# Mutating a minibinder against a sorting domain protein

The target is a secretion system C-terminal sorting domain-containing protein from the FCB group, possibly a single domain of it.

Target sequence: MTWSRRKVRVAIRAVFPNPAKSSATICYSVAETGEYDLEIYDITGRRITTLNSGSIASGNYTAVWDISSSSGSVIPNGVFFVRLHGCGETAVQNFVVLK

Starting minibinder, 94 residues: DFLDKLSKEEKEKVIKLIRASIKKNEELIKLVKPSYKKVRKELEKIISILKRMIKKLKNGESVDDSEIAFFFLMGGMDESQQKEFSELIKRANQ

Predicted complex (target, then binder):
């Protein structure tokens, strides 16, 4: 993991509900327009999914992670984190899934 | 390593951040029924690592970079706490 030496210019403002059951809503912000990834990881550091990726204008945003499995991988109960990374900055937030 | 250069006052600030993280994870455990064994073990592991970091800091022992990264990623710091922690690391390593 690479540590930023500058002021944090990205933020995960909220993840709700926590614990999450069928979905989790991620409120996040970027201060500087640029290239970002918003990703969900499990406790072992394995990437589960990408919620947003690419050029993001400065502003405040919401993403929704659909945890309910209907056709793909079953998401187990556990501790996860959402990671917003870009422009040399990283913000994270852990949360719990209890289906 | 990143915490080795902190002053005593700065180490106290980091300990406060780690304690807040422990408390947040202990509150999450209260929402998790004992039957969710995997989830409870994962939260207990987070808390265990954070408590060990506090002991190391209080004893003047070095905290591994992997433990520091784990605290940042999995500890559950909010936006303001992440800023405070990042600024402490930045200042101490300039």
């Amino acid at each position: 993991m690479t540590w930023s030496r500058r002021k944090v210019r990205v933020a995960i403002r909220a993840v709700f509900p926590n614990p999450a059951k069928s979905s989790a809503t991620i409120c996040y912000s970027v201060a500087e327009t640029g290239e970002y990834d918003l990703e969900i990881y499990d406790i072992t550091g394995r990437r589960i999914t990408t919620l947003n990726s690419g050029s993001i204008a400065s502003g405040n945003y919401t993403a929704v992670w659909d945890i309910s499995s209907s056709s793909g991988s079953v998401i187990p109960n556990g501790v996860f984190f959402v990671r917003l990374h870009g422009c040399g900055e990283t913000a994270v937030q852990n949360f719990v899934v209890l289906k | 390593d990143f915490l080795d250069k902190l002053s005593k006052e700065e180490k106290e600030k980091v300990i406060k951040l780690i304690r807040a993280s422990i408390k947040k994870n202990e509150e999450l455990i209260k929402l998790v029924k004992p039957s969710y064994k995997k989830v409870r073990k994962e939260l207990e592991k987070i808390i265990s690592i954070l408590k060990r970091m506090i002991k190391k800091l209080k004893n003047g022992e070095s905290v591994d970079d992997s433990e520091i990264a784990f605290f940042f990623l999995m500890g559950g710091m909010d936006e303001s706490q992440q800023k405070e922690f990042s600024e402490l690391i930045k200042r101490a390593n300039q």

The site lies across the target's β-strands and adjoining loops. Binder helices 2 and 3 cover a hydrophobic patch that includes target Ile43, Val79, Phe81, Val92 and Val96. Helix 1 hydrogen-bonds to target Asn94, and helix 4 forms a salt bridge with target Arg13.

All structures and outcomes here are computed predictions, not measurements. Each candidate is made from, and compared with, the best design so far, called the parent. Residues belong to the binder unless marked as the target's.

## Glu42Ile/Ile46Ser/Phe72Glu/Gly76Lys

This candidate ranks far below the parent, and the model cannot place it reliably. In the parent, Glu42 hydrogen-bonds to the backbone of target Val79, Ile46 rests on target Ile43, and Phe72 meets target Val92. Isoleucine cannot make that side-chain bond, and serine and glutamate suit nonpolar partners poorly, so several mutations may contribute.

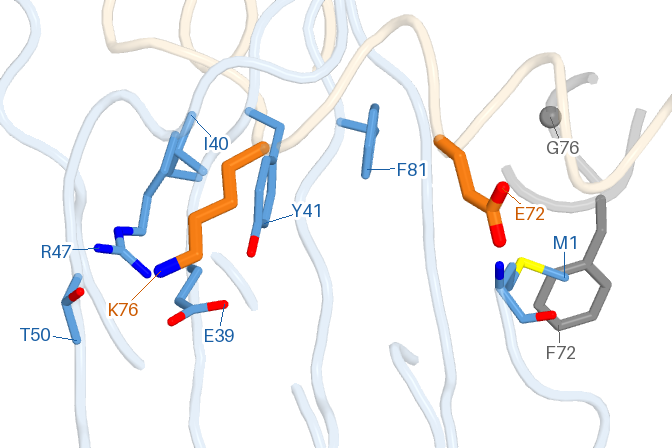
Gly76Lys and Phe72Glu overlaid on the parent's pose, with old side chains gray, new ones orange and target residues, including Tyr41, Arg47 and Phe81, blue. Throughout, dashed lines are the polar contacts of just the one model drawn; the text counts only contacts that most of the models share.

## Ala69Lys/Phe72Leu/Leu73Gln/Lys90Gln

Predicted binding is much weaker, with no dependable pose. Ala69 and Lys90 have little or no contact in the parent, whereas Phe72 and Leu73 cover target Val92 and Phe81. Shrinking one of these hydrophobic side chains and making the other polar is the likelier cause.

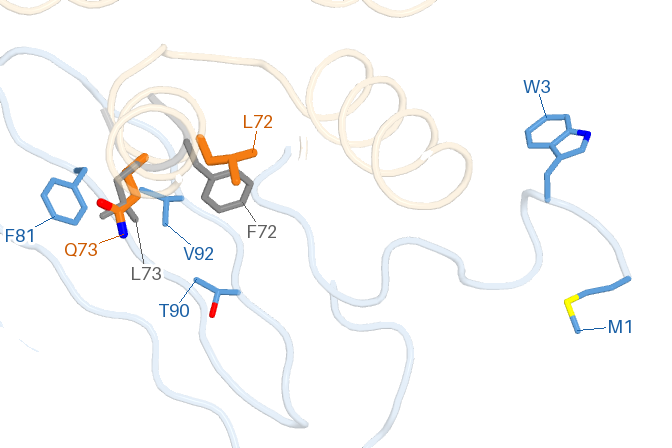
Leu73Gln and Phe72Leu near target Phe81, Thr90 and Val92.

## Lys24Asp/Phe72Val

The pair brings a large predicted loss and leaves the binder's position uncertain. Valine is shorter than phenylalanine and less comfortable in a helix, so it may not reach target Val92. Lys24 only grazes target Gln93, although its charge reversal could also matter.

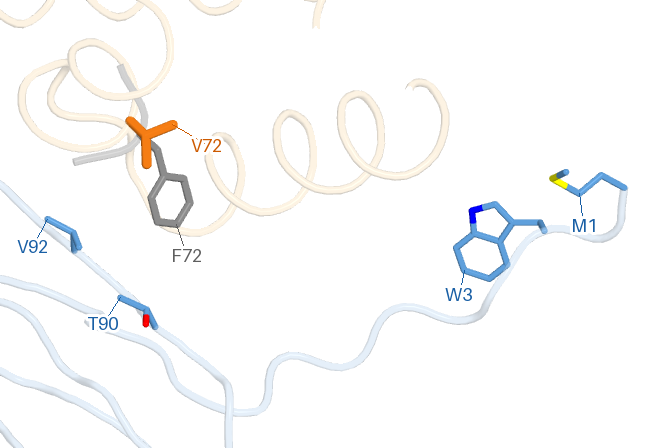
Phe72Val with target Trp3, Thr90 and Val92.

## Glu42Asp/Phe72Met

These conservative mutations score far below the parent, and no convincing complex emerges. Aspartate keeps the charge of Glu42 but is one carbon shorter, perhaps too short to reach the backbone of target Val79. Methionine stays hydrophobic but gives up the rigid ring that lies against target Val92.

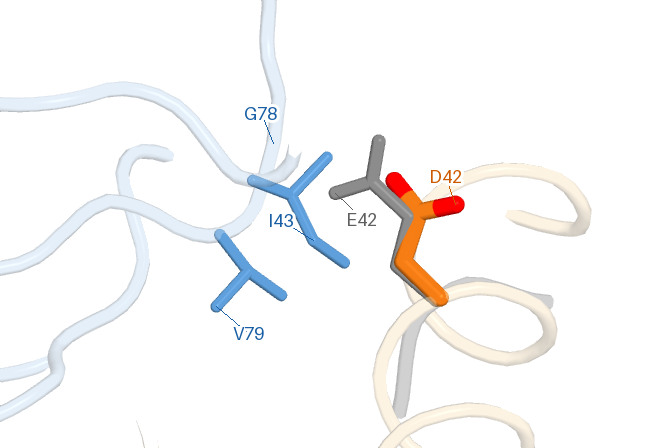
Glu42Asp beside target Ile43, Gly78 and Val79.

## Leu31Gln/Ile68Val/Phe72Met/Met74Asp

The modelled interaction gets much weaker, and the pose is unresolved. The parent's Met74 sits among target Ile43, Val79 and Phe81, where burying a charged aspartate would probably be costly. The candidate also alters the contacts of Leu31 with target Pro19 and Phe72 with target Val92.

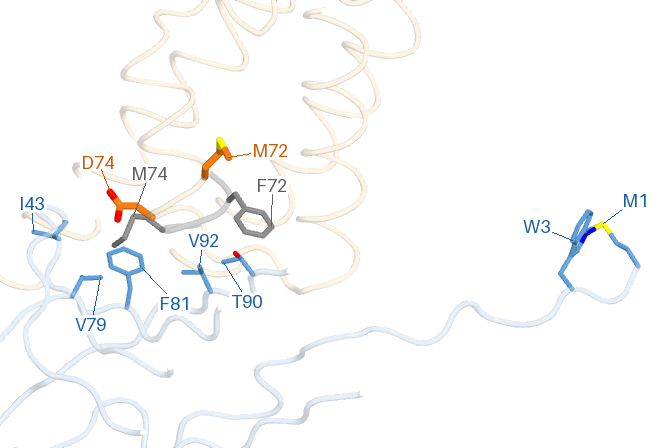
Met74Asp and Phe72Met with target Ile43, Val79, Phe81 and Val92.

## Leu28Phe/Glu87Phe

With these phenylalanines, the design ranks far lower and cannot be placed with confidence. In the parent, Leu28 just brushes target Asn18 and Val96, and Glu87 brushes target Arg6. The rings might crowd the interface or the binder's own helices, but such faint contacts do not explain the loss.

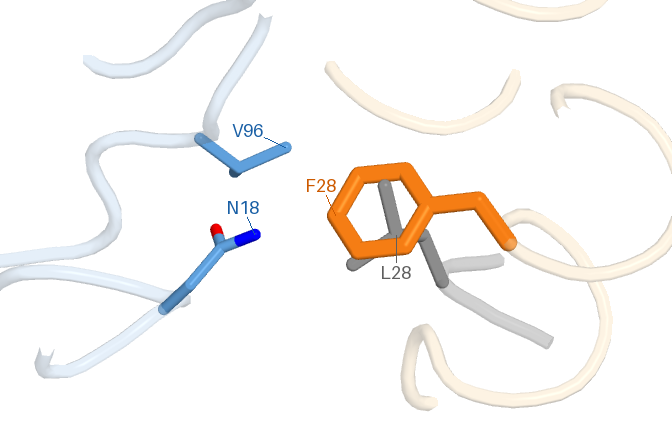
Leu28Phe near target Asn18 and Val96.

## Glu42Phe/Phe72Tyr

The result is a large predicted loss, without a trustworthy pose. Phenylalanine might seem suited to target Ile43 and Val79, but it is bulky and cannot replace the hydrogen bond from Glu42. Tyrosine, meanwhile, adds a hydroxyl to a ring that faces nonpolar target Val92. Either could be responsible.

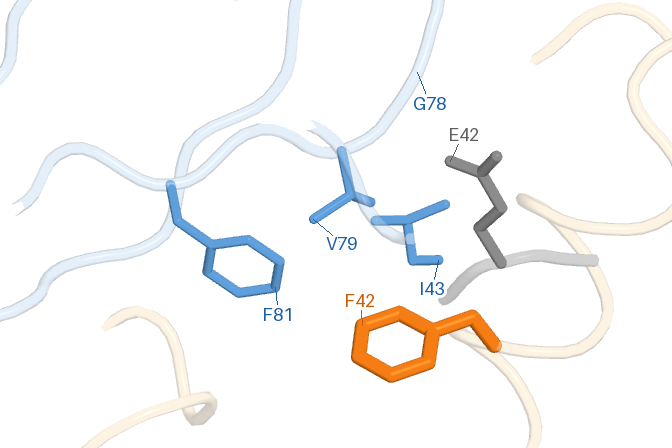
Glu42Phe with target Ile43, Val79 and Phe81.

## Ile68Lys/Gln82Asn/Lys83Ala/Ser86Asn

This candidate scores far above the parent and replaces it. Ser86 has no stable contact, whereas Asn86 hydrogen-bonds to target Glu89 and the backbone of target Thr90. Shortening Gln82 to asparagine moves its bond from the backbone of target Val92 to that of target Thr90, and adds packing against target Ala91. Lys68 and Ala83 make little or no contact.

Elsewhere, the backbones of Gly76 and Met77 now bond to target Gln93, while Met74 leaves target Ile43 and Phe81. Amide side chains both donate and accept hydrogen bonds, which suits exposed strand backbone. The asparagines therefore plausibly drive the gain, though neither is tested alone.

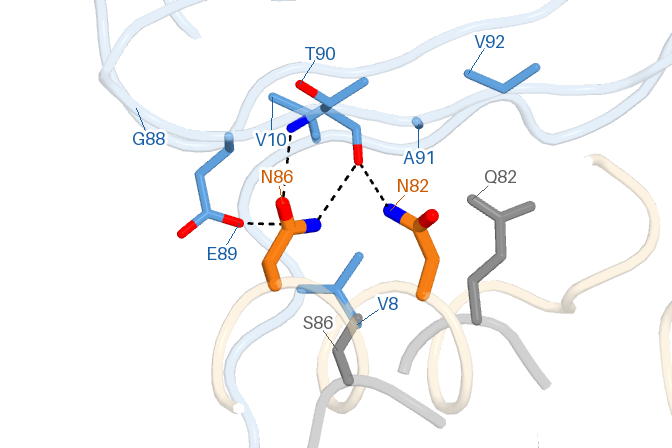
Gln82Asn and Ser86Asn along target Glu89, Thr90, Ala91 and Val92.

## Glu79Asp/Glu84Arg

Predicted binding is far weaker than for the new parent. Glu79 lies against target Val8 and Ala11 and forms a salt bridge with target Arg13. In the candidate's shifted pose, Asp79 only skims target His85 and Gly88, and Arg84 finds no partner. Reach may matter as much as charge at position 79.

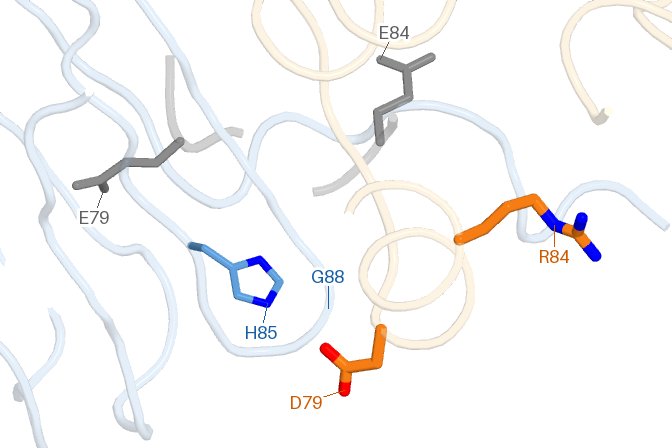
Glu79Asp and Glu84Arg with target His85 and Gly88, the parent overlaid on the candidate's pose.

## Leu43Arg/Met77Phe

The design ranks much lower and has no reliable placement. Leu43 nestles against target Val79 and Val96, which offer nothing to offset an arginine's charge. Met77 bonds to target Gln93 through its backbone, which phenylalanine could also do, so Leu43Arg is the stronger suspect.

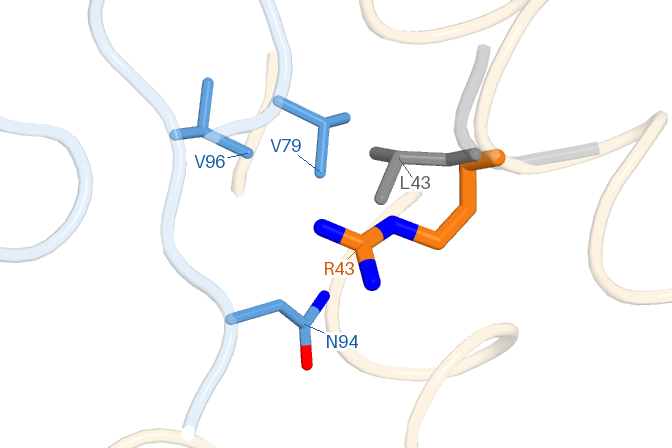
Leu43Arg overlaid on the parent's pose, near target Val79, Asn94 and Val96.

## Phe2Leu/Val32Met

Here the modelled interaction gets stronger, and both mutations are carried forward. Position 2 has no lasting contact before or after, and Met32 meets target Leu98 as valine does.

The contact changes lie elsewhere. Glu67 gains a salt bridge with target Arg83, Lys68 reaches target Thr44, and Phe71 meets target Tyr41, while a few contacts lapse, including Leu31 with target Pro19. The longer methionine may subtly reseat the binder, but the cause is uncertain.

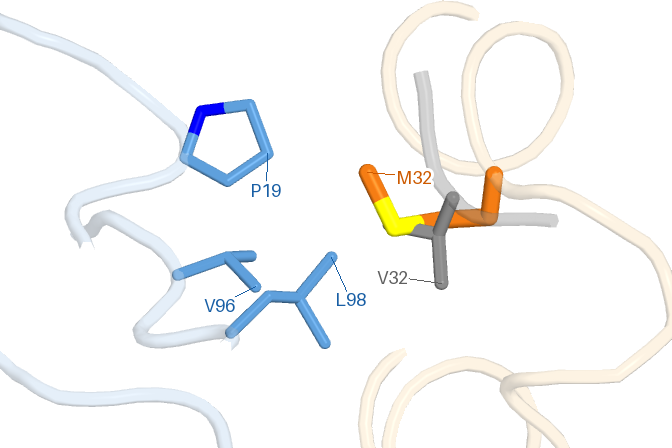
Val32Met with target Pro19, Val96 and Leu98.

## Tyr36His/Glu42Ile/Phe71Leu/Glu79Tyr

This combination gives a large predicted loss and a different pose. His36 still touches target Leu98, and Ile42 keeps the packing of Glu42 but loses its hydrogen bond. Phe71 contacts target Tyr41, Phe81, Arg83 and Val92 in the parent, yet Leu71 holds none of them. Tyr79 gives up the salt bridge to target Arg13. These losses probably add up.

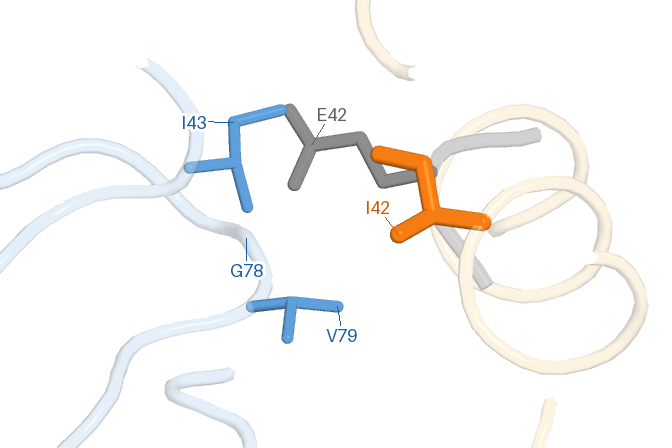
Glu42Ile beside target Ile43, Gly78 and Val79.

## Phe71Ala/Asp78Trp

The candidate scores far below the parent. The pose shifts, and neither new residue keeps a target contact. Since Asp78 only grazes target Gln93, the simpler explanation is that alanine's methyl group cannot fill the space beside target Tyr41 and Phe81.

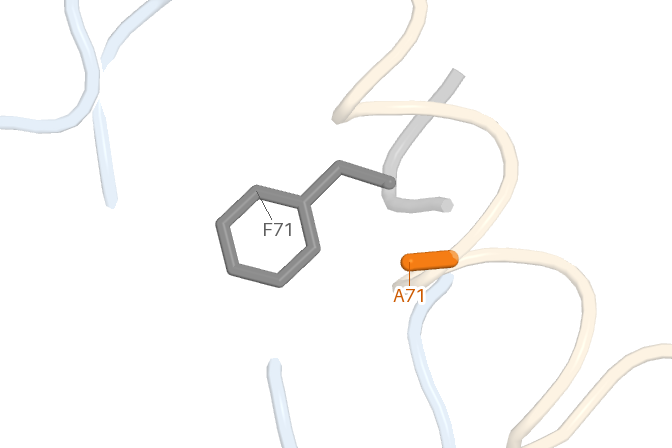
Phe71Ala, with the parent overlaid on the candidate's pose and no target residue near enough to draw.

## Lys68Gln/Asp78Gln/Glu79Trp/Lys90Asp

Predicted binding weakens sharply. The binder sits differently, with none of the new side chains engaged. The parent pairs Glu79 with target Arg13 and Lys90 with target Glu89, and rests Lys68 on target Thr44. Tryptophan cannot form a salt bridge and aspartate would repel a glutamate, so poorer charge matching is a reasonable inference.

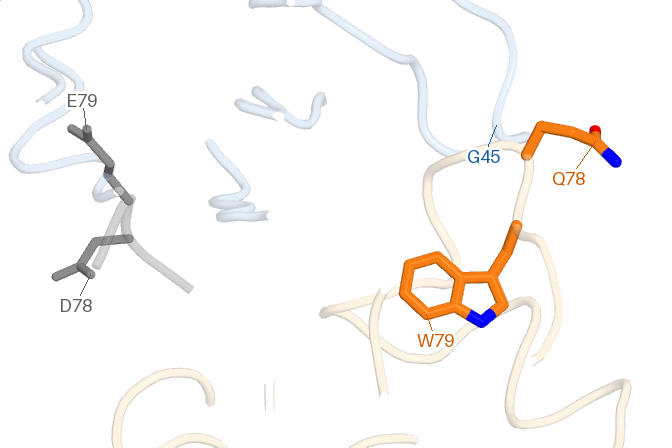
Glu79Trp and Asp78Gln with target Gly45, the parent overlaid on the candidate's pose.

## Arg52Glu/Phe71His

This pair ranks higher and becomes the parent. His71 keeps the contacts with target Tyr41 and Phe81 but drops those with target Arg83 and Val92. Unlike leucine or alanine, histidine preserves a flat aromatic ring, and its polarity may suit a spot near the salt bridge made by Glu67. Position 52 makes no stable target contact, but its charge reversal could act indirectly, so the credit cannot be assigned.

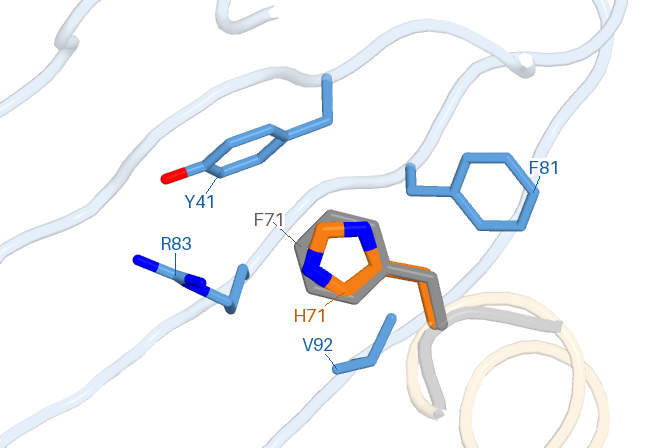
Phe71His among target Tyr41, Phe81, Arg83 and Val92.

## Glu42Arg/Ile46Thr/Glu67Asn/Phe72Leu

The modelled interaction becomes far weaker. Arg42 loses the bond to target Val79, and Asn67 loses the salt bridge to target Arg83. Ile46 covers target Ile43, Val79 and Phe81, whereas Thr46 scarcely reaches the first of these. Phe72, which in this parent spans target Ile43 and Phe81, becomes a leucine that touches only the latter. Thinner coverage of the patch likely compounds the polar losses.

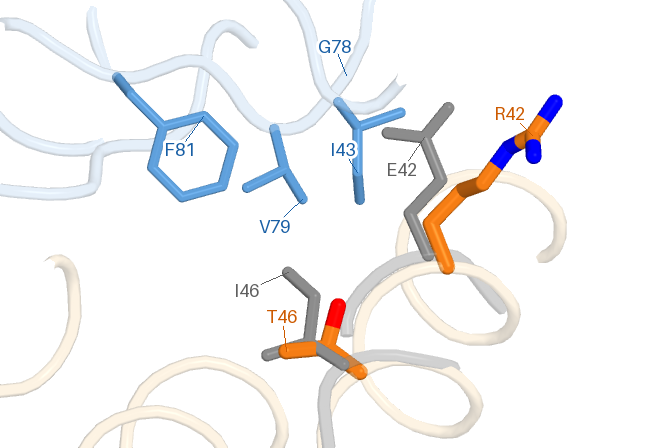
Glu42Arg and Ile46Thr with target Ile43, Val79 and Phe81.

## Lys24His/Tyr36Ile

A large predicted loss follows, with no well-defined pose. In this parent, Lys24 hydrogen-bonds to target Gln93 and Asn94, and Tyr36 leans on target Leu98. Histidine lacks lysine's reach and isoleucine lacks tyrosine's broad face, so either mutation could loosen the fit.

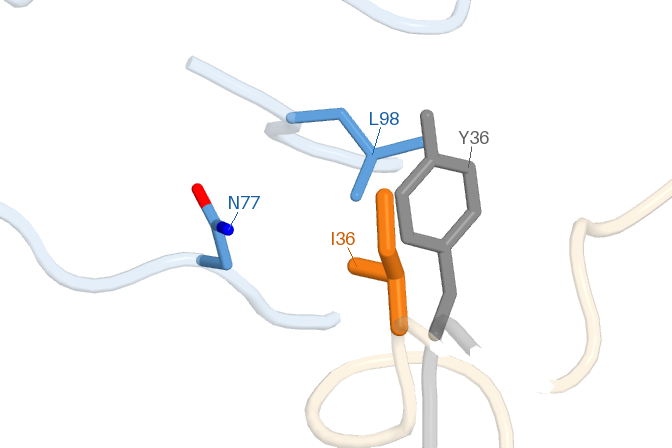
Tyr36Ile overlaid on the parent's pose, near target Asn77 and Leu98.

## Glu42Gln/Lys90Arg

The candidate ranks about level with the parent, which is retained. Gln42 still touches target Ile43 and bonds to the backbone of target Val79, while Arg90 preserves the salt bridge to target Glu89. Set beside the aspartate, isoleucine, phenylalanine and arginine variants, this suggests that position 42 needs glutamate's length and a hydrogen-bond acceptor more than a negative charge.

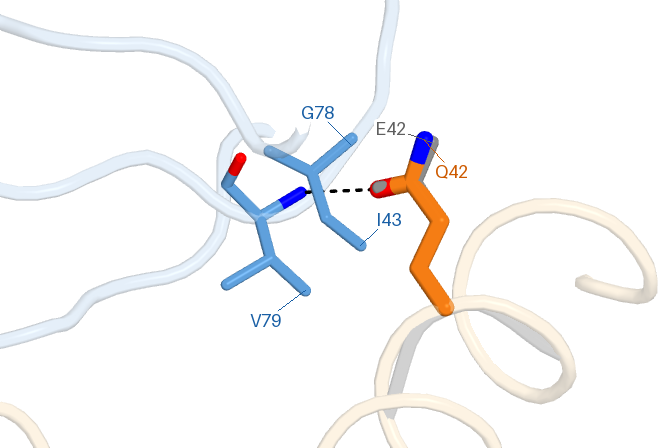
Glu42Gln beside target Ile43, Gly78 and Val79.

## Val39Ile/Glu84Asp

These small changes score far below the parent. Val39 fits against target Asn77, Gly78 and Val96, but in the shifted pose Ile39 lies on target Tyr41, Phe81, Arg83 and Val92, and Lys38 loses its bond to target Asn77. Position 84 has little contact either way. The original niche may be too tight for an extra carbon.

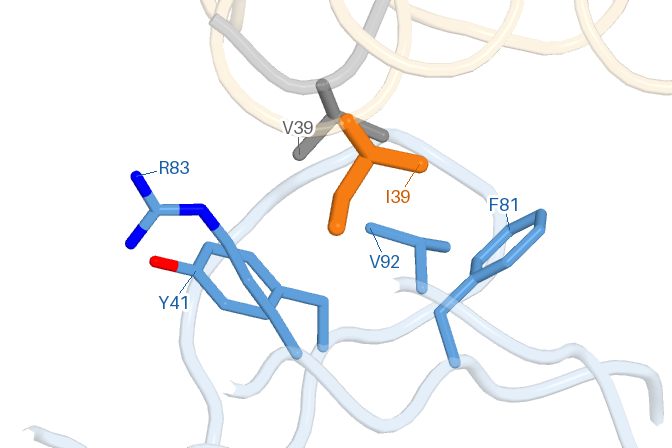
Val39Ile with target Tyr41, Phe81, Arg83 and Val92, the parent overlaid on the candidate's pose.

## The resulting design

The best design carries Phe2Leu/Val32Met/Arg52Glu/Ile68Lys/Phe71His/Gln82Asn/Lys83Ala/Ser86Asn. It ranks far above the starting minibinder, and its interface is predicted with confidence.

Final sequence: DLLDKLSKEEKEKVIKLIRASIKKNEELIKLMKPSYKKVRKELEKIISILKEMIKKLKNGESVDDSEKAFHFLMGGMDESQNAEFNELIKRANQ

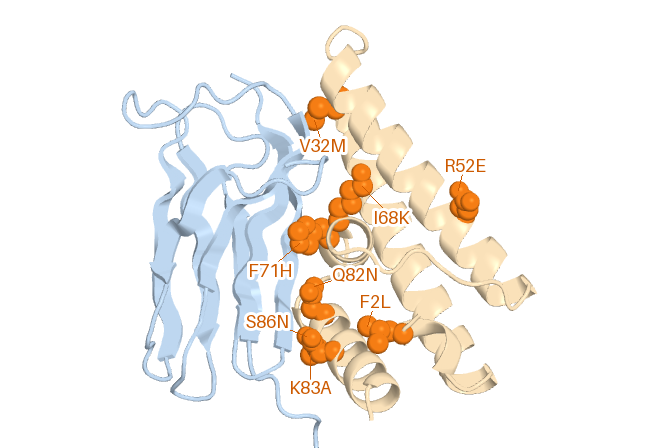
The final complex, with the target pale blue, the binder pale orange and the mutated side chains as orange spheres.

## What this target wants from a binder

Every candidate combines mutations, so preferences at single positions remain inferences. At the centre, the predictions favor closely fitted hydrophobic side chains: Val39, Leu43, Ile46 and Phe72 over target Ile43, Val79, Phe81 and Val96, with Met74 on target Val92. They also favor an aromatic ring at position 71 against target Tyr41 and Phe81, and Met32 and Tyr36 around target Leu98.

Around that centre, they favor polar groups of matching reach: glutamate or glutamine at 42 for the backbone of target Val79, asparagines at 82 and 86 along the target strand from Glu89 to Val92, and Lys24 and Asn25 near target Asn94. The favored charges are acids at 67 and 79, facing target Arg83 and Arg13, and lysine or arginine at 90, facing target Glu89.

The predictions disfavor putting charges in place of the central hydrophobic residues, removing the rings at 71 and 72, and breaking the salt bridges. Even a one-carbon change at 39, 42 or 79 accompanies a large predicted loss, so side-chain size deserves as much care as chemical class.